The target was the bacillithiol system redox-active protein YtxJ from Bacillales.

Target sequence: MKGYEEVTSVNQWKDILEESKKQQVLLLKHSTTCPVSAHAYREFTSFDSPIKTYLVKVIESRAVSNEIGNDLAIRHESPQVFLITNGNAIWSASHWKITKKEMEKAVESI

Starting antibody Fv, numbered sequentially along each chain: VH: QVQLVQSGAEVKKPGASVKVSCKGSGYSFIDYATHWVRQAPGQRLEWIGEIILHDGFIKYNQKFKGRVTLTVDISASTAYMELSSLRSEDTAVYYCARMEPYSDEVPGMDIWGQGTLVTVSS VL: DVVMTQSPLSLPVTPGEPASISCRSSQSLQPSPGDDKLNWYLQKPGQSPQLLIYGASNRFSGVPDRFSGSGSGTDFTLKISRVEAEDVGVYYCMQNGYSPPTFGQGTKVEIK

Predicted complex (target, then binder):
Amino acid sequence: MKGYEEVTSVNQWKDILEESKKQQVLLLKHSTTCPVSAHAYREFTSFDSPIKTYLVKVIESRAVSNEIGNDLAIRHESPQVFLITNGNAIWSASHWKITKKEMEKAVESI
Amino acid sequence: QVQLVQSGAEVKKPGASVKVSCKGSGYSFIDYATHWVRQAPGQRLEWIGEIILHDGFIKYNQKFKGRVTLTVDISASTAYMELSSLRSEDTAVYYCARMEPYSDEVPGMDIWGQGTLVTVSS
Amino acid sequence: DVVMTQSPLSLPVTPGEPASISCRSSQSLQPSPGDDKLNWYLQKPGQSPQLLIYGASNRFSGVPDRFSGSGSGTDFTLKISRVEAEDVGVYYCMQNGYSPPTFGQGTKVEIK
Repeated sequence: MKGYEEVTSVNQWKDILEESKKQQVLLLKHSTTCPVSAHAYREFTSFDSPIKTYLVKVIESRAVSNEIGNDLAIRHESPQVFLITNGNAIWSASHWKITKKEMEKAVESI
Repeated sequence: QVQLVQSGAEVKKPGASVKVSCKGSGYSFIDYATHWVRQAPGQRLEWIGEIILHDGFIKYNQKFKGRVTLTVDISASTAYMELSSLRSEDTAVYYCARMEPYSDEVPGMDIWGQGTLVTVSS
Repeated sequence: DVVMTQSPLSLPVTPGEPASISCRSSQSLQPSPGDDKLNWYLQKPGQSPQLLIYGASNRFSGVPDRFSGSGSGTDFTLKISRVEAEDVGVYYCMQNGYSPPTFGQGTKVEIK
């Protein structure tokens, strides 16, 4: 199992935002055509996350990717991972900085 | 040799549109984001928007929503910014700049065009 | 929008002396520690802006080592250890972590 749920609609994303008011969530913006994103994906899937974990494909789900950026007010990057609490990104990382170790640290520092 | 060359100064009346071009040379144009920034006389720099070709991503500053359009002609290595429904407060120097979208080493606008003065007067 | 506030707005200097410019953000630029997306630009008279510092403290290629950046979170500083005549112009900080990216008001550095 990949340990994440793929987000393919804006409605799913809005539900995730509401969920973030009750528990923390982790979300990866992933580009299926990018080698840097392929590395981040391997790091992301190797992380045994203790929290609900989601992925959006930024090209295939452009509308969702854009809405995430609008709602979090964080500049778009790809790959990009967010730790989301109460509707806000309290931690994020991009590109080669997306590592299992950094995600473990972010989740533990809560 | 890496440079961005912009179109020349423009004088426009209120309500008109302007389209500024930005031609890149000396680098792989499709691999970089193109940003647009303006500077009104005596004012701070103001971000207008960005376009990232490989990702298909376009983002506008909400301040300009509905009035600005960013496009690219890949074969000409040229980016365009069109601003419509011009007002006198749109009088500014308009800059294009590139940014590497994938590098954590230089997350900044490292090469800028020379600027294009757009004057809006009645 | 994240508001960037620079101090001072005008900085007359004597060549050979140090200069220091402060930049404060209205909210933390640190969703990820050590990854502050804070840039410094210099706009020399009649020229386009040029990148000096990225990531709060990293000098861009070709920038003299008399320029240094520091700070994190909401408070950032650009220092020029020994001001030279070619350093005159307007210095801007810019945050590039939140959308939209936003600039400070600028600090005009000029020779007294």

All structures and binding effects described here were computed rather than measured.

## Variant 1: light Gly97→Leu

Light Gly97, in CDR-L3, made a main-chain hydrogen bond with the backbone of target Arg75. Replacing it with leucine gave a large predicted gain, and this variant became the current lead.

Leu97 kept that bond, while light Ser32 traded its hydrogen bond to the backbone of target Ser92 for packing against target Trp91. These changes alone hardly explained so large an effect. Leucine may have steadied a flexible loop and placed a nonpolar surface near target Ile74.

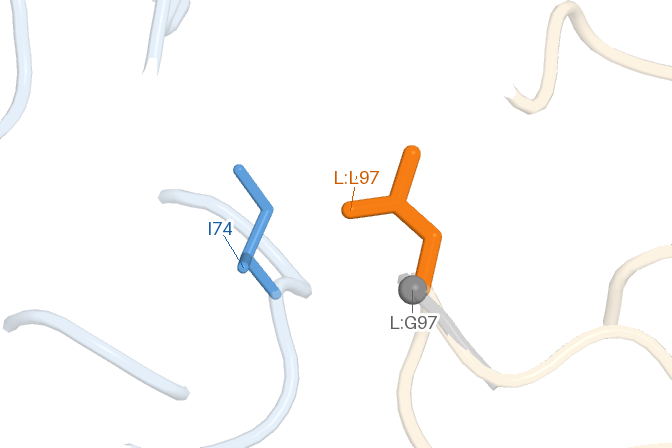
Light Gly97→Leu is shown beside target Ile74, with the old side chain in gray, the new one in orange and the target in blue. In every panel, a dashed line is a polar contact in that particular model; the text follows the consensus of the predictions, so the two can differ.

## Variant 2: heavy Asp104→Gly

Heavy Asp104, in CDR-H3, lay against target His95 and Lys97, hydrogen bonding to His95 and to the backbone of Trp96 and Lys97. Its substitution by glycine was predicted to be advantageous and was carried forward.

Gly104 only grazed target His95, but heavy Tyr102 gained a backbone hydrogen bond to that histidine. Stripping water from a carboxylate is costly, and the aspartate's bonds may not have repaid that cost.

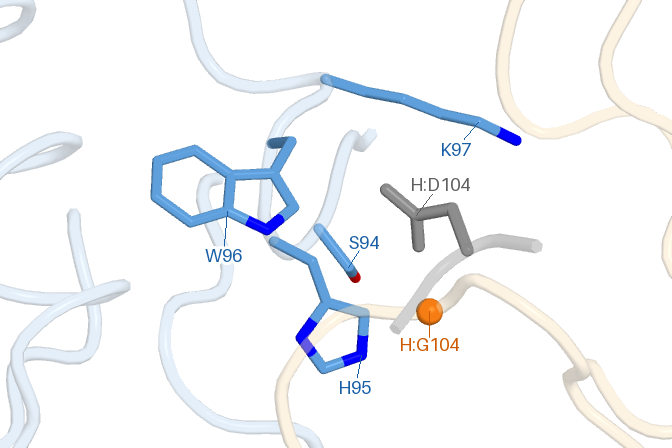
Heavy Asp104→Gly is shown with target Ser94, His95, Trp96 and Lys97.

## Variant 3: heavy Phe57→Tyr

In CDR-H2, heavy Phe57 rested on target His76. With tyrosine there, predicted affinity was essentially unchanged, and the current lead stood.

Tyr57 kept the histidine contact and also reached target Arg62. The ring common to both residues probably did the useful work, with the hydroxyl adding little.

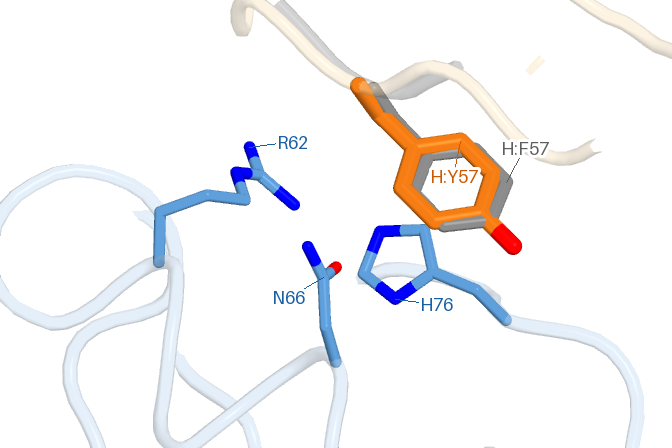
Heavy Phe57→Tyr is shown with target Arg62, Asn66 and His76.

## Variant 4: heavy Phe57→Asn

The same heavy phenylalanine, packed against target His76, was next changed to asparagine. The result was a predicted loss, so Phe57 stayed.

Asn57 still touched the histidine. A small polar amide, however, probably made a poorer partner for it than the broad aromatic face of phenylalanine or tyrosine.

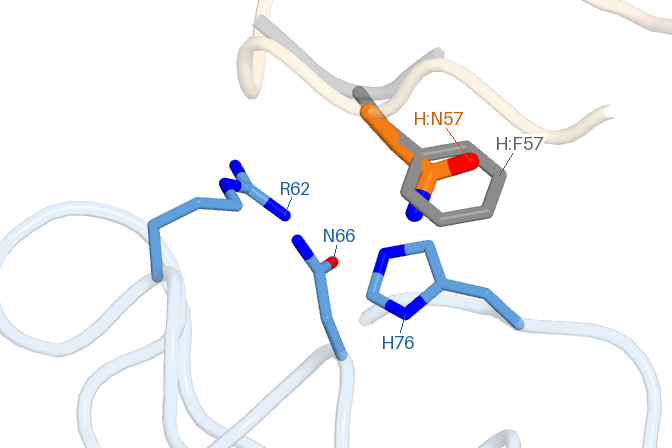
Heavy Phe57→Asn is shown with target Arg62, Asn66 and His76.

## Variant 5: light Leu97→Asn

Light Leu97, bonded through its main chain to target Arg75, was replaced by asparagine, which is similar in size but polar. Predicted affinity was far lower, and leucine was retained.

The bond to Arg75 survived. Elsewhere, light Pro31 lost its backbone hydrogen bond with target Ser92, and heavy Asp55 picked up a contact with target Ile59. The amide may have been ill suited to the nonpolar surroundings of target Ile74, with effects that spread to CDR-L1.

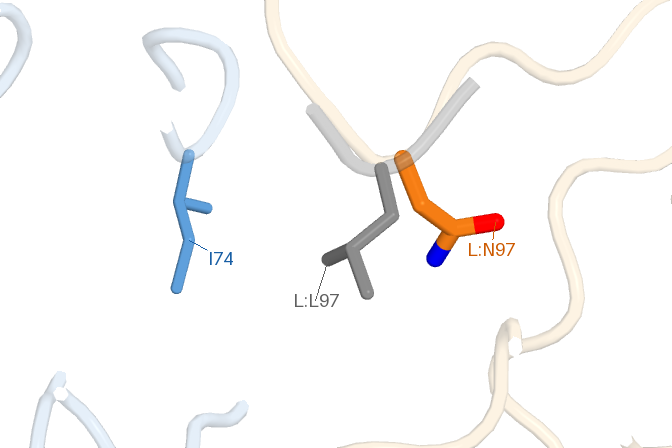
Light Leu97→Asn is shown beside target Ile74.

## Variant 6: heavy Pro101→Trp and Gly104→Tyr

Two CDR-H3 positions received large aromatic residues together. In the current lead, heavy Pro101 brushed target Ser78 and His95, and heavy Gly104 just reached His95. The pair was predicted to be tolerated but offered no advantage and was not kept.

Trp101 packed against target Cys34 and made a backbone hydrogen bond to His95, while Tyr104 lay on target Trp96 and Lys97. The backbone bond of heavy Tyr102 moved from target His95 to Trp96, heavy Glu105 formed a salt bridge with target Lys97, and heavy Asp55 touched target Ile59. The cost of rearranging the loop may have cancelled the value of these contacts.

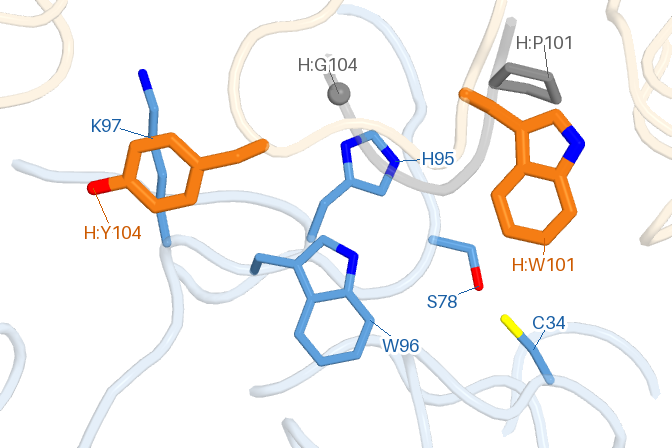
Heavy Pro101→Trp and Gly104→Tyr are shown with target Cys34, Ser78, His95, Trp96 and Lys97.

## Variant 7: heavy Tyr102→Val

Heavy Tyr102, in CDR-H3, leaned on target Cys34 and bonded through its backbone to target His95. Valine was predicted to be neutral here, leaving the current lead in place.

Val102 gave up both contacts and settled against target Val36. One small nonpolar contact apparently could stand in for another, which suggested that the aromatic ring was dispensable.

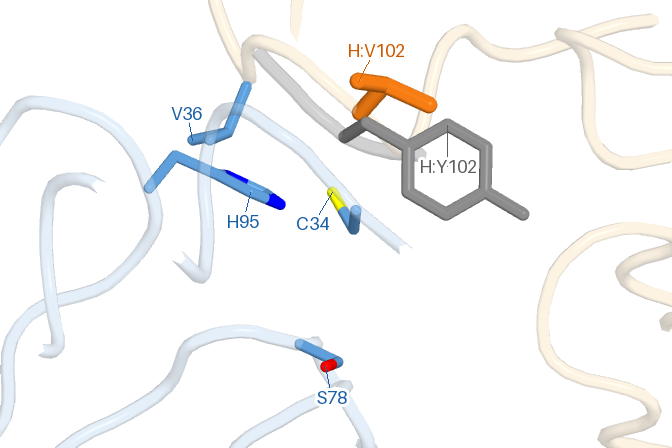
Heavy Tyr102→Val is shown with target Cys34, Val36, Ser78 and His95.

## Variant 8: heavy Gly104→Pro and Pro107→Asp

Within CDR-H3, heavy Gly104 made only glancing contact with target His95, and heavy Pro107 had no consistent partner on the target. Changing them to proline and aspartate, respectively, was predicted to be damaging, and neither substitution was adopted.

Pro104 packed against His95, and Asp107 came just within reach of target Arg75. Meanwhile, light Asn96 lost both its hydrogen bond and its packing with that arginine. Moving a proline may have reshaped the loop, or the new charge may have disturbed the arginine's surroundings, but the two effects could not be separated.

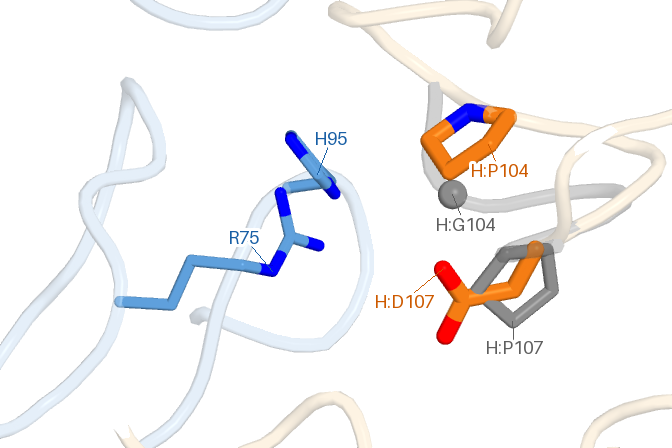
Heavy Gly104→Pro and Pro107→Asp are shown with target Arg75 and His95.

## Variant 9: heavy Glu50→Phe and light Asn96→Ser

Both substitutions involved partners of target Arg75. Heavy Glu50, in CDR-H2, formed a salt bridge with it, while light Asn96, in CDR-L3, packed against it and made a hydrogen bond. A large predicted loss followed, and the pair was discarded.

The antibody could no longer be placed reliably on the target, so there were no new contacts to interpret. Removing the arginine's counter-charge while shortening another of its partners plausibly dismantled an anchor, although neither substitution could be blamed individually.

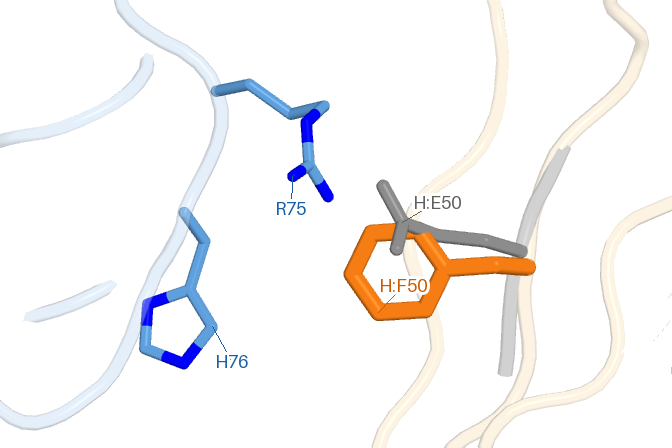
Heavy Glu50→Phe is shown with target Arg75 and His76, with the variant superimposed on the current lead's pose.

## Variant 10: heavy Ser103→Asn

Heavy Ser103, in CDR-H3, skimmed target His95 and Trp96. Asparagine left predicted affinity about where it was, so serine remained.

Asn103 made a backbone hydrogen bond to target Trp96. Such a bond may do little more than replace one with water.

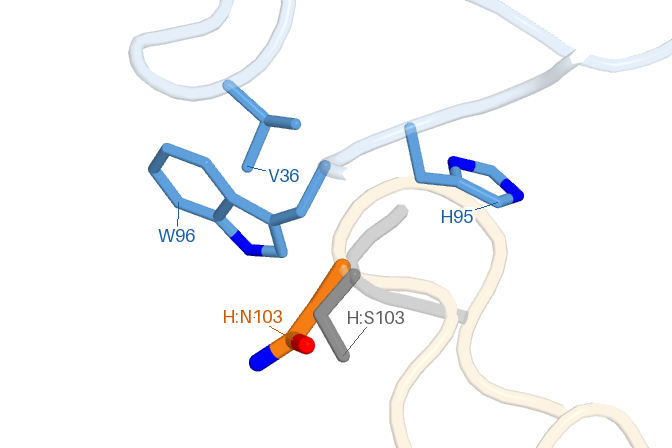
Heavy Ser103→Asn is shown with target Val36, His95 and Trp96.

## Variant 11: heavy Asp55→Glu and Tyr102→Met

Heavy Asp55, in CDR-H2, held target Arg62 through a salt bridge and a backbone hydrogen bond, and also bonded to target His76. Heavy Tyr102 contacted target Cys34 and His95. With glutamate and methionine in their respective places, predicted affinity was higher, and this variant became the current lead.

Glu55 preserved the aspartate's interactions. Met102 stayed on Cys34 but lacked the backbone bond to His95, and heavy Phe57 now also packed against Arg62. The longer acid may have allowed better geometry, or the flexible methionine may have fitted the cysteine more comfortably. Neither was tested alone, so the credit belonged to the pair.

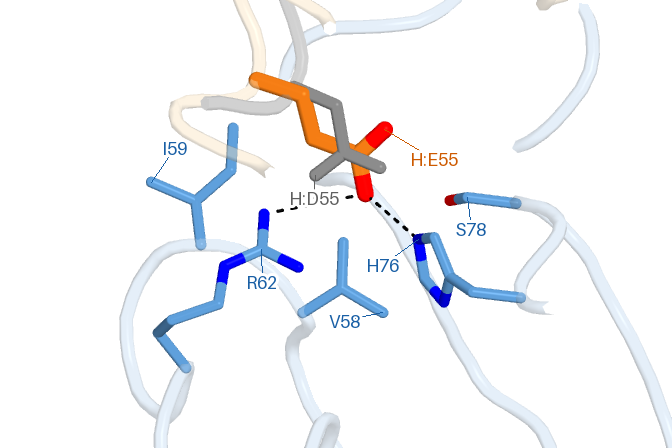
Heavy Asp55→Glu is shown with target Val58, Ile59, Arg62, His76 and Ser78.

## Variant 12: light Pro31→Ile

Light Pro31, in CDR-L1, sat against target Ser92, and their backbones shared a hydrogen bond. Isoleucine was predicted to be tolerated, without displacing the current lead.

Ile31 kept both interactions and added packing on target Trp91. The main-chain pairing seemed to matter more than the additional side-chain surface.

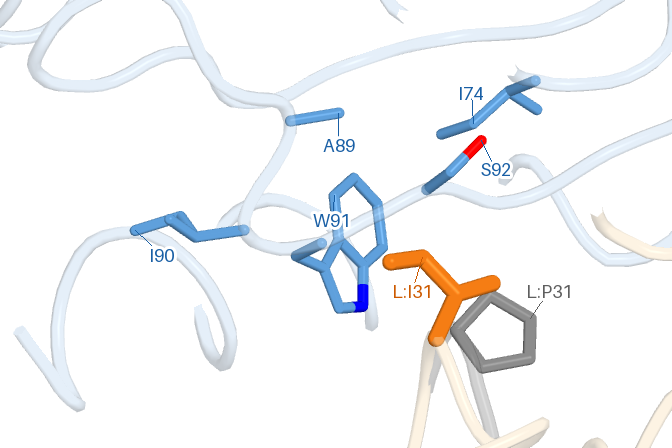
Light Pro31→Ile is shown with target Ile74, Ala89, Ile90, Trp91 and Ser92.

## Variant 13: heavy Ser28→Thr

Heavy Ser28, in CDR-H1, made no lasting contact with the target. Threonine brought neither a predicted gain nor a loss and was not carried forward.

Thr28 likewise found no partner, as might be expected outside the interface. The salt bridge between light Asp35 and target Lys97 disappeared, for no reason evident from the contacts.

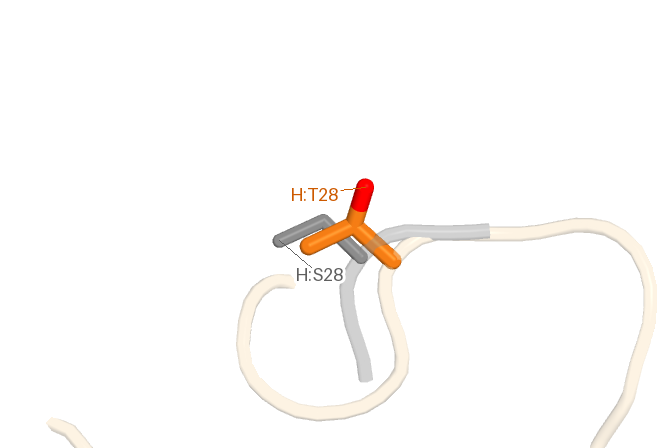
Heavy Ser28→Thr is shown with no target residue near enough to be drawn.

## Variant 14: light Leu97→Ala

In the current lead, light Leu97 packed against target Ile74 as well as pairing with the backbone of target Arg75. Trimming it to alanine was predicted to be damaging, so leucine stayed.

Ala97 kept the backbone bond but no longer reached Ile74. Glycine, asparagine and alanine all made that bond and all fared worse than leucine, which pointed to nonpolar bulk as the useful feature.

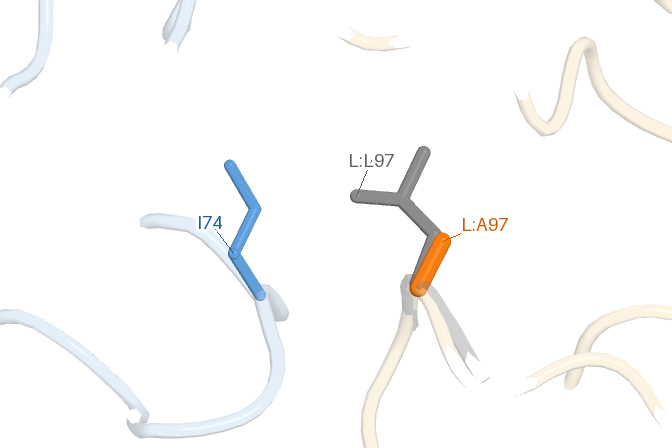
Light Leu97→Ala is shown beside target Ile74.

## Variant 15: light Pro31→Leu

Light Pro31, with its packing and backbone bond to target Ser92, was changed to leucine. Predicted affinity hardly moved, and proline was retained.

Leu31 preserved those interactions and extended to target Ile74, Ala89 and Trp91, while light Ser32 gained a hydrogen bond to the backbone of target Ser92. As with isoleucine, the broader packing may only have compensated for the loss of proline's rigidity.

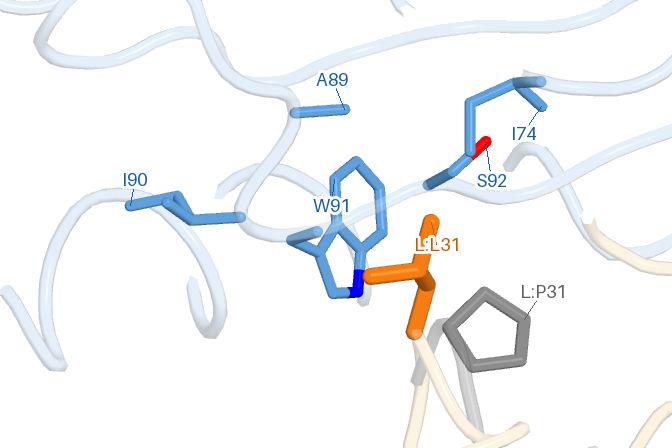
Light Pro31→Leu is shown with target Ile74, Ala89, Ile90, Trp91 and Ser92.

## The best design

The best design was variant 11, which combined light Gly97→Leu with heavy Asp104→Gly, Asp55→Glu and Tyr102→Met. Its interface was modelled with confidence, and its predicted affinity was far higher than that of the starting antibody.

Final sequence: VH: QVQLVQSGAEVKKPGASVKVSCKGSGYSFIDYATHWVRQAPGQRLEWIGEIILHEGFIKYNQKFKGRVTLTVDISASTAYMELSSLRSEDTAVYYCARMEPMSGEVPGMDIWGQGTLVTVSS VL: DVVMTQSPLSLPVTPGEPASISCRSSQSLQPSPGDDKLNWYLQKPGQSPQLLIYGASNRFSGVPDRFSGSGSGTDFTLKISRVEAEDVGVYYCMQNLYSPPTFGQGTKVEIK

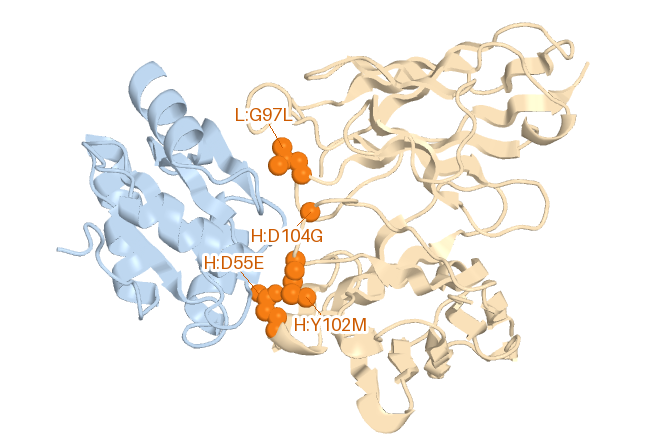
The whole final complex is shown with the target in pale blue, the binder in pale orange and the side chains that differ from the start as orange spheres.

## What YtxJ wants from a binder

The predictions favored a binder centered on the target loop from Ala73 to His76. Target Arg75 was met by an acid at heavy 50, an amide at light 96 and the backbone of light 97. Beside it, target Ile74 was covered by light Leu97 and Tyr98, while light Ser99 paired with the backbone of target Ala73. The clearest single preference was for a sizeable nonpolar side chain at light 97.

In CDR-H2, the favored arrangement had an aromatic ring at heavy 57 against target His76, an acid at heavy 55 facing target Arg62, and heavy Lys59 bonded to target Asn70. Glutamate at heavy 55 was favored in combination with methionine at heavy 102, which lay on target Cys34. At heavy 104, glycine was preferred to aspartate despite making less contact. Light 31 accepted proline, isoleucine or leucine, each preserving the backbone pairing with target Ser92.

The predictions argued against small or polar residues at light 97, a small amide at heavy 57, and the paired substitutions that removed or disturbed the partners of target Arg75. Extra bulk near target Trp91, Trp96 and Lys97 added contacts without raising predicted affinity.